Mutating a minibinder against a HAD hydrolase-like protein

The surface this binder covers is a largely hydrophobic set of beta strands, with their adjoining loops, on a HAD hydrolase-like protein from Latilactobacillus sakei. The 63-residue minibinder lays its first strand alongside the target's N-terminal strand and rests two helices over the neighbouring side chains. All structures here are predicted, and each effect comes from comparing modelled interfaces rather than from measurement.

Target sequence: MAYQNAIWDFDGTLYDTYPVMLKALVAVYQQQQVPVDQDALYKAIKQTSIKKMLQALADQTGTAFATLDQQYHQLEAKTQIAPQPYPGAAAILERVSQTGRNFLMTHRDTAAQKYLAEHHLDQYFTEIVTSQNGFARKRRRTV

Starting binder: NPNRKSRVIIVKNGDEIVAKDVEVDFDSEEAKEELYELILEAFGGKDDEELKELARRLVKKLQ

The two are predicted to dock like this:
């Protein structure tokens, strides 16, 4: 099948990110001294978003969402479990790029762009559309 | 204009796997609106204004 335009999701589609996301979120809970139910958090991440989970934690603790969001992203970036692309992701992205275009659409901030660049997958994308697109667009033009 | 029609596949894996394969006429505003709605459906964004904005930008970039 020749795809002229493929629109990809990042989490759970190109990258196996749920274990990494869970570990970072658990660490934020621990820093806030809030008890952790890891199975419940894992299910909630898959069904909603990290942003929604952090807002719920902010409501529970009285800590500002911006503080928790910063802690989460710092912990995700520093974990020893760097998210990895699923096996075959590079091959299919390359195959699509030979006859068409790849686009990414994700709620993630600049972290998705960073991981794609680290694994040399950003080269296969025509456009990466994120919540932080202003910074991503700058980086896209230099690659 | 043959460059104005292309296949679009939307690939998302979550609790509900969606792989939608449609042909879109980018000269048709109705076809672009239908693509926008398919993207929102796949990504679960009907009540998410941030996702709506991302989808609008994506449809514009696909042209």

Mutations always refer to the binder, and each mutant is built on and compared with the running best, initially the starting binder.

I9L, in the first strand, is predicted to be tolerated. Leucine keeps isoleucine's contacts with target Tyr3 and Ala6 and its backbone hydrogen bonds to target Asn5 and Ile7. Either hydrophobic shape seems to serve, and the running best is unchanged.

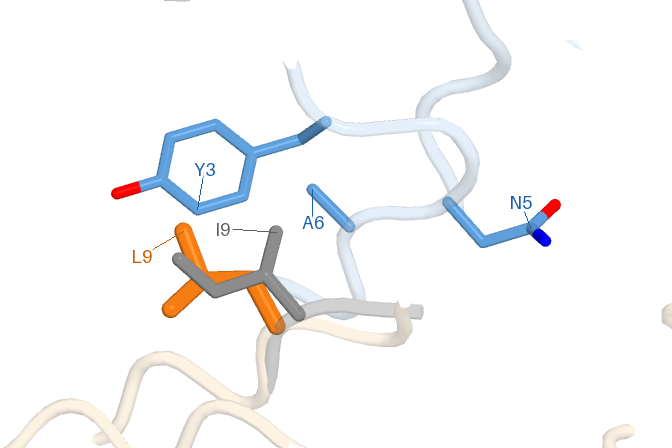
I9L near target Tyr3, Asn5 and Ala6, with the old side chain in gray, the new one in orange and target residues in blue. Only one of the repeated predictions is pictured each time, with dashes for its possible hydrogen bonds; only those that persist from model to model count as bonds in the text.

With K12S, at the end of that strand, computed binding goes up. Lysine forms a salt bridge with target Asp9, whereas serine only grazes Asp9 and Thr13. Elsewhere, binder Asn13 meets target Gly12, and binder Arg57 hydrogen-bonds to the backbone of target Thr130. A smaller residue may let the strand end settle, outweighing the lost charge pair. This mutant becomes the running best.

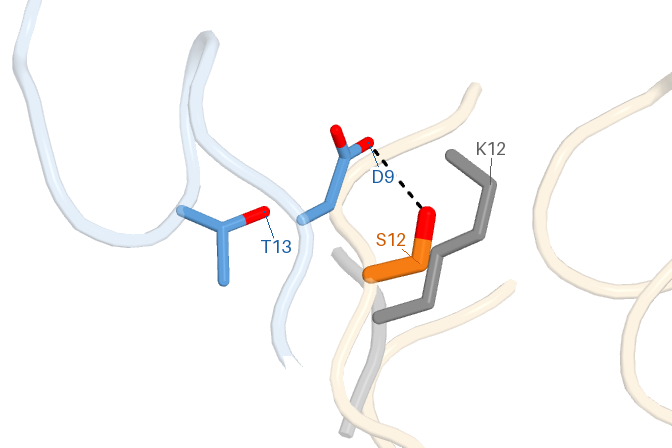
K12S with target Asp9 and Thr13.

I10L, also in the first strand, gives a poorer predicted binder and is dropped. Both side chains touch target Ile7, but binder Leu62 loses its contact there and binder Arg57 loses its new hydrogen bond. Beta-branched isoleucine suits strands better than leucine, which may matter here, though the local contacts show little difference.

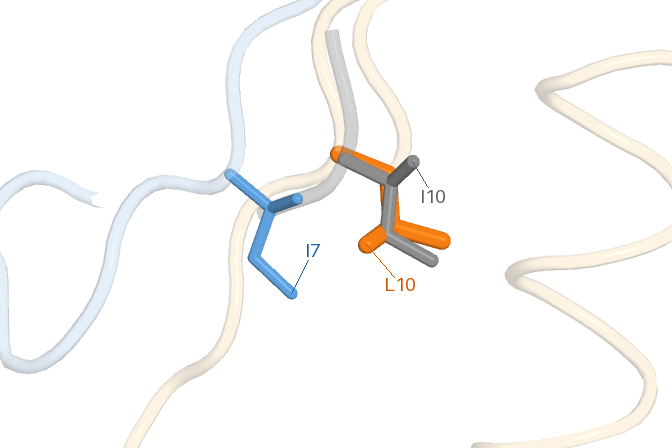
I10L with target Ile7.

E50R, early in the second helix, leaves computed binding about level. The glutamate has no consistent partner, while arginine reaches target Ser131 and hydrogen-bonds to its backbone. An exposed polar contact probably gains little over contact with water, and Glu50 stays.

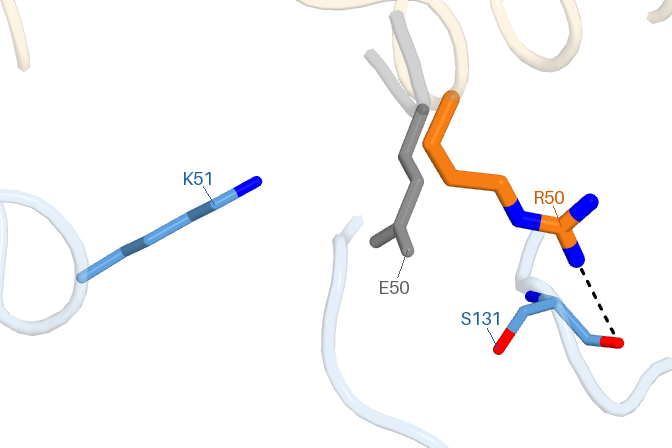
E50R with target Lys51 and Ser131.

R57Y, further along that helix, is predicted to be advantageous. Arginine hydrogen-bonds to target Asn133 and the Thr130 backbone. Tyrosine instead lies against target Val129 and Glu127 and hydrogen-bonds to the latter, while binder Lys61 loses its contact with Glu127. The likely benefit is a rigid ring that covers a hydrophobic side chain and still offers a polar tip. It joins the running best.

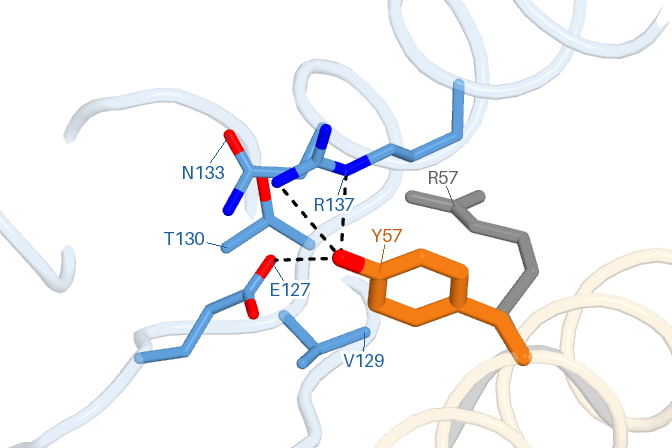
R57Y with target Glu127, Val129, Thr130 and Asn133.

For V11A+F43H, in the first strand and first helix respectively, computed binding goes down. Alanine loses valine's contact with target Thr13 and its backbone bond to target Asp9. Histidine gains a hydrogen bond to the backbone of target Met105 but gives up phenylalanine's contacts with target Ile7 and Trp8. Both mutations remove hydrophobic bulk, so either could be responsible, and neither is kept.

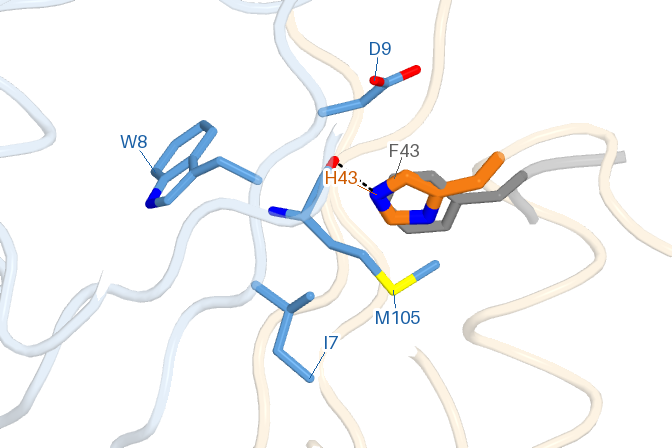
F43H with target Ile7, Trp8, Asp9 and Met105.

I9G is predicted to be damaging. Glycine preserves the backbone bonds to target Asn5 and Ile7 but has no side chain to meet target Tyr3, and its flexibility probably loosens the strand. New hydrogen bonds from binder Ser6 to target Gln4 and binder Ser12 to target Asp9 do not compensate, so Ile9 stays.

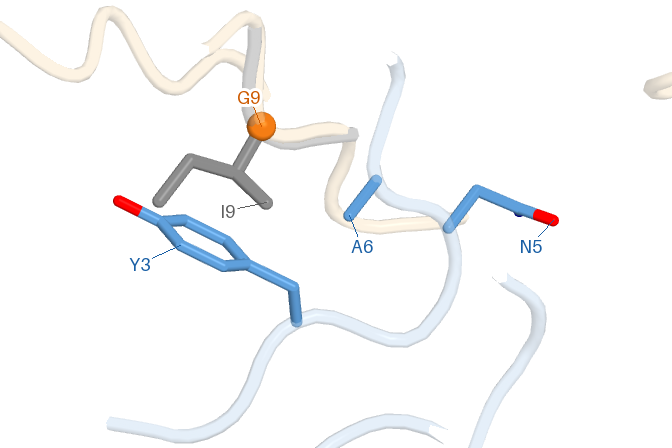
I9G with target Tyr3, Asn5 and Ala6.

R7Q, early in the first strand, makes no real difference to computed binding. Glutamine keeps the backbone bond to target Asn5 and trades arginine's contact with target Tyr3 for a backbone bond to it. The positive charge appears dispensable, but the running best is unchanged.

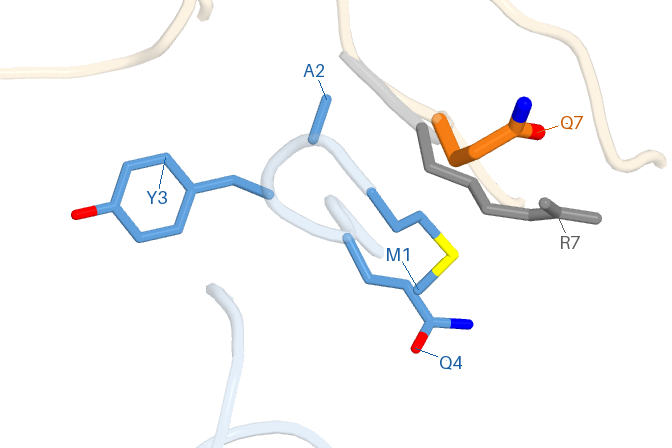
R7Q with target Met1, Ala2, Tyr3 and Gln4.

D21Y, in the second strand, makes a poorer predicted binder and is discarded. Aspartate only brushes target Tyr3, and tyrosine finds no lasting partner. The contacts do not explain the decline.

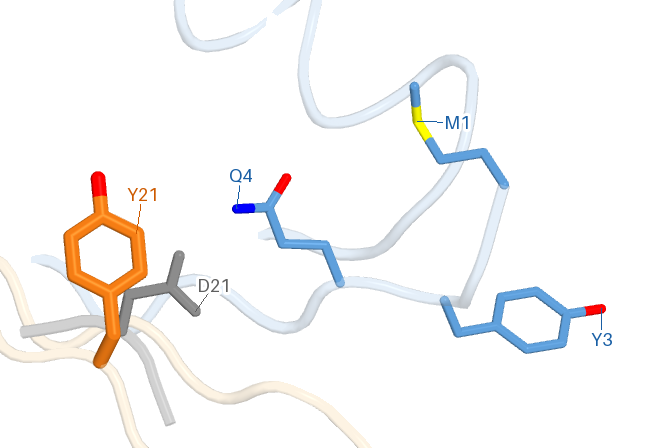
D21Y with target Met1, Tyr3 and Gln4.

With R7Y+K61R, computed binding goes up sharply. Where Arg7 touches target Tyr3, tyrosine nestles against target Asn5, Ile7 and Phe103 and hydrogen-bonds to target Arg101. In the second helix, Arg61 keeps the salt bridge that lysine makes with target Glu127 and adds closer packing.

The strand pairing also slips by about one residue. Binder Ser6 now pairs with target Asn5, and binder Val8 and Ile10 take over the backbone bonds of Ile9 and Val11. Burying the tyrosine ring plausibly favors this arrangement, even though binder Lys5 ends up near the like charge of target Arg101. Neither mutation is tested alone, so the credit belongs to the pair, and both enter the running best.

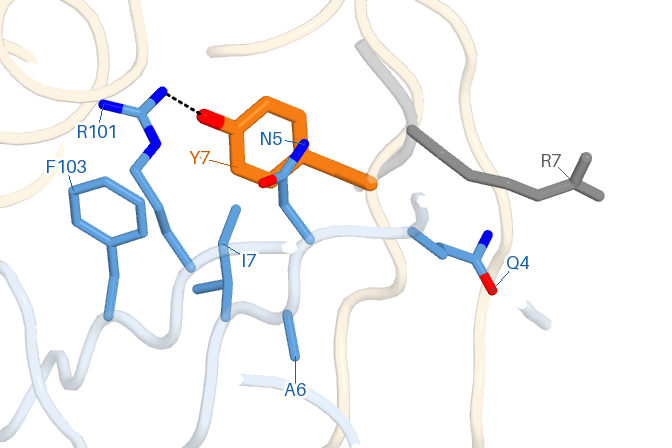
R7Y with target Asn5, Ile7, Arg101 and Phe103, the old binder overlaid on the new pose.

D48E, in the loop before the second helix, is predicted to be tolerated. Aspartate has a salt bridge to target Lys51 and a hydrogen bond to target His107, and the longer glutamate holds neither. These peripheral links evidently contribute little in the model. Asp48 is retained.

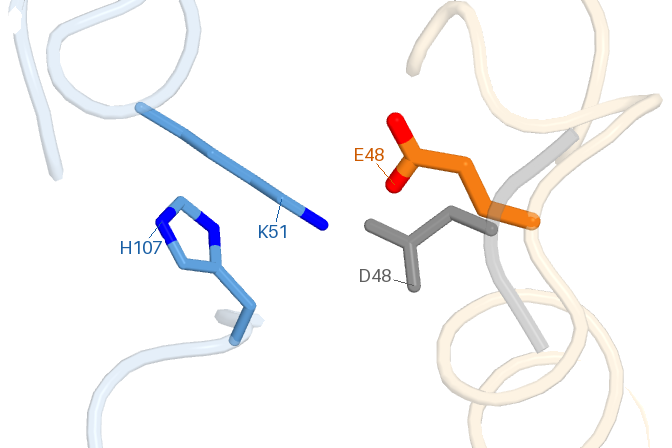
D48E with target Lys51 and His107.

E50Q is neither a better nor a poorer predicted binder. Glutamate now rests against target Ser131, while glutamine only skims it and His107. With negative, positive and neutral residues all faring alike, charge seems unimportant at this position. The running best stands.

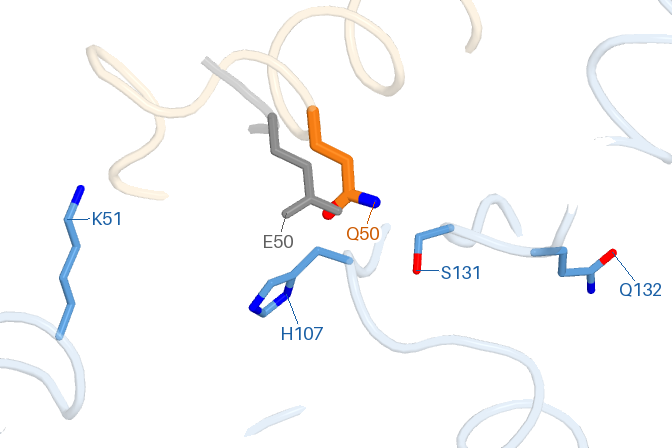
E50Q with target Lys51, His107 and Ser131.

For L54Y, in the second helix, computed binding holds steady. Tyrosine covers the same target residues as leucine (Met105, Val129, Thr130 and Ser131) and adds a hydrogen bond to the Ser131 backbone. Binder Leu51 loses its contact with Met105, however, so the gain may be cancelled. Leu54 stays.

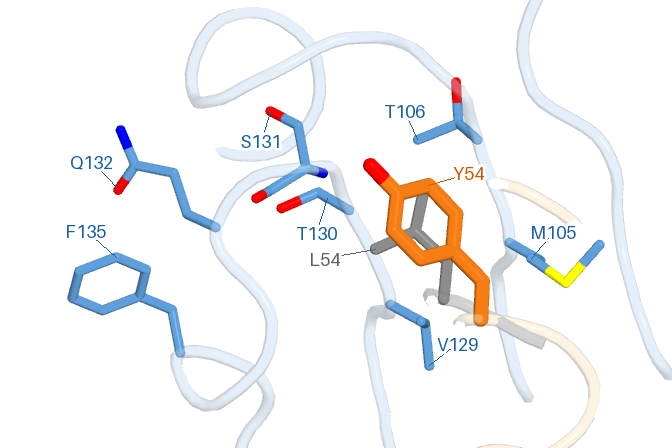
L54Y with target Met105, Val129, Thr130 and Ser131.

E53K, next door, is predicted to be neutral and is not adopted. Neither side chain has a stable contact with the target, which fits the indifference to charge reversal.

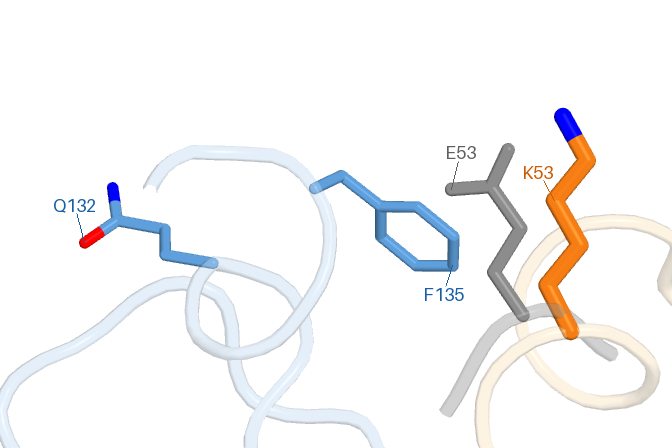
E53K with target Gln132 and Phe135.

V11I+S12K, at the end of the first strand, is predicted to be damaging. Isoleucine touches target Asp9 as valine does. Lysine keeps the contact with target Gly12 and the backbone bond to Thr13, but merely leans on target Tyr18, to which serine hydrogen-bonds. Binder Ile39 also loses target Ile7. The result agrees with the earlier preference for serine, though V11I may share the blame. Both are dropped.

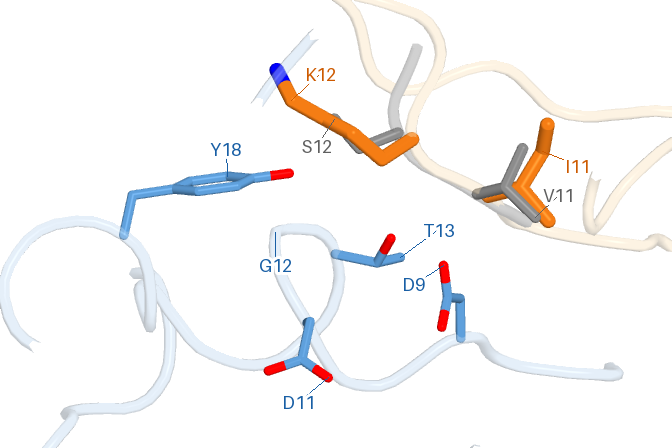
V11I+S12K with target Asp9, Gly12, Thr13 and Tyr18.

S6P, near the start of the first strand, leaves computed binding essentially unchanged. Proline preserves the backbone bonding to target Asn5 and adds a contact with target Gln4. Those bonds presumably use the carbonyl, which proline still has. The running best keeps serine.

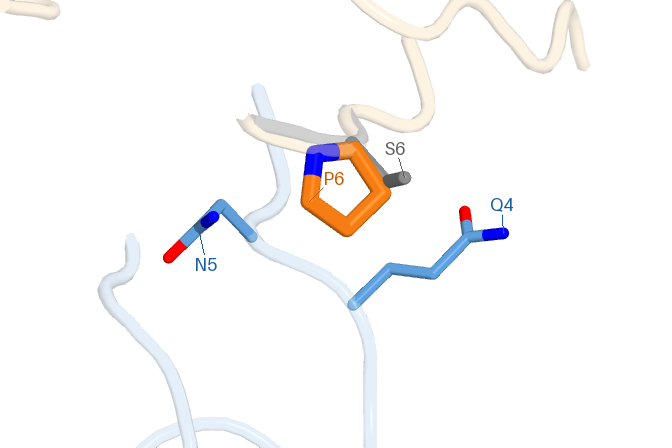
S6P with target Gln4 and Asn5.

F43Y+D48E is predicted to be tolerated. In the first helix, tyrosine hydrogen-bonds to the backbone of target Trp8, Asp9 and Met105, but loses phenylalanine's packing with Ile7 and Trp8. In the loop, glutamate exchanges target Lys51 and His107 for a salt bridge to target Lys52. Since D48E alone is neutral, tyrosine probably trades hydrophobic contact for polar contact about evenly. Neither is carried forward.

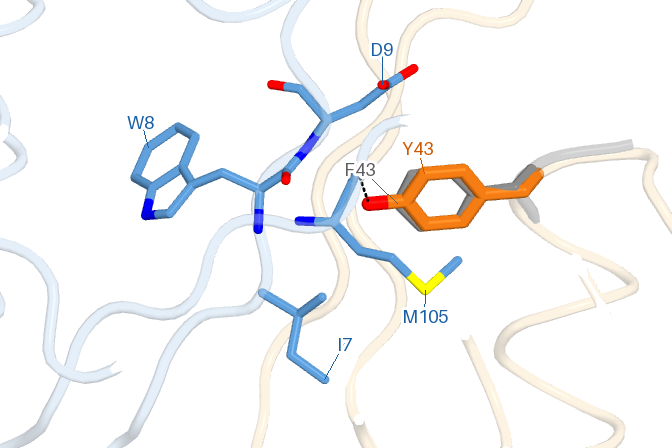
F43Y with target Ile7, Trp8, Asp9 and Met105.

Y7L+L62W is a far poorer predicted binder and is rejected. In the strand, leucine touches target Asn5, Ala6 and Ile7 but loses tyrosine's contact with Phe103 and hydrogen bond to Arg101. At the end of the second helix, tryptophan keeps leucine's contacts with target Ile7, Phe103 and Arg101, and adds Asn5. Losing the tyrosine is a plausible cause, but so is a bulky tryptophan crowding the same patch.

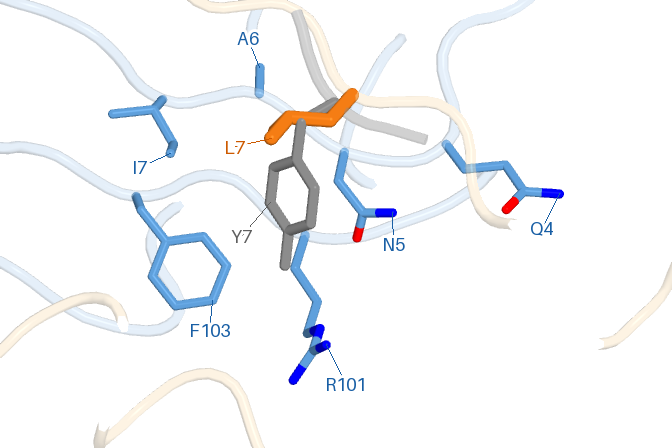
Y7L with target Asn5, Ile7, Arg101 and Phe103.

With I9P, computed binding goes down steeply. Isoleucine lies against target Ile7, whereas proline meets target Tyr3, Asn5 and Ala6 in a shifted pose. Binder Ser6 loses its bonds to target Asn5, and binder Val11 pairs with target Ile7 again, much as in the earlier arrangement. Proline lacks a backbone NH and probably distorts the middle of the strand. It is not kept.

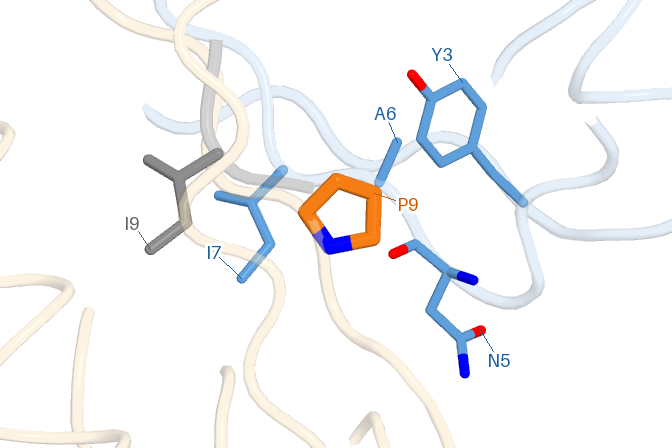
I9P with target Tyr3, Asn5, Ala6 and Ile7.

The best design overall carries R7Y+K12S+R57Y+K61R. It is a far better predicted binder than the start, and its interface is modelled with confidence.

Final binder: NPNRKSYVIIVSNGDEIVAKDVEVDFDSEEAKEELYELILEAFGGKDDEELKELARYLVKRLQ

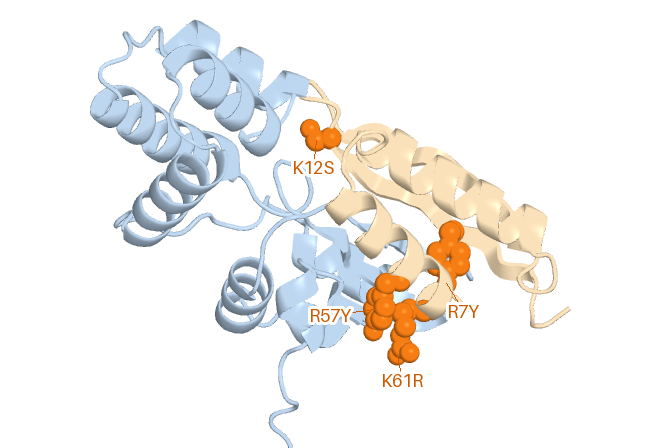
The final complex, with the target in pale blue, the binder in pale orange and side chains that differ from the start as orange spheres.

For this target, the predictions favor a regular strand that pairs with target Asn5, Ile7 and Asp9 through binder Ser6, Val8 and Ile10. They favor a hydrophobic side chain at binder position 9, isoleucine over leucine at 10 (tested before the pairing shifted), and a small polar residue at 12. Binder Ile39, Phe43, Leu51, Leu54, Ala55, Leu58 and Leu62 provide the hydrophobic cover over target Ile7, Phe103, Met105 and Val129, with tyrosine also acceptable at 43 and 54.

At the border of that patch, the predictions favor residues that both pack and make a polar bond: binder Tyr57 at target Val129 and Glu127, and, as a pair, binder Tyr7 at target Phe103 and Arg101 with binder Arg61 at target Glu127. The mutations tried at binder positions 48, 50 and 53 offer little. The models argue against glycine or proline in mid-strand, lysine at 12, tyrosine at 21, stripping hydrophobic bulk from 11 and 43 together, and combining leucine at 7 with tryptophan at 62.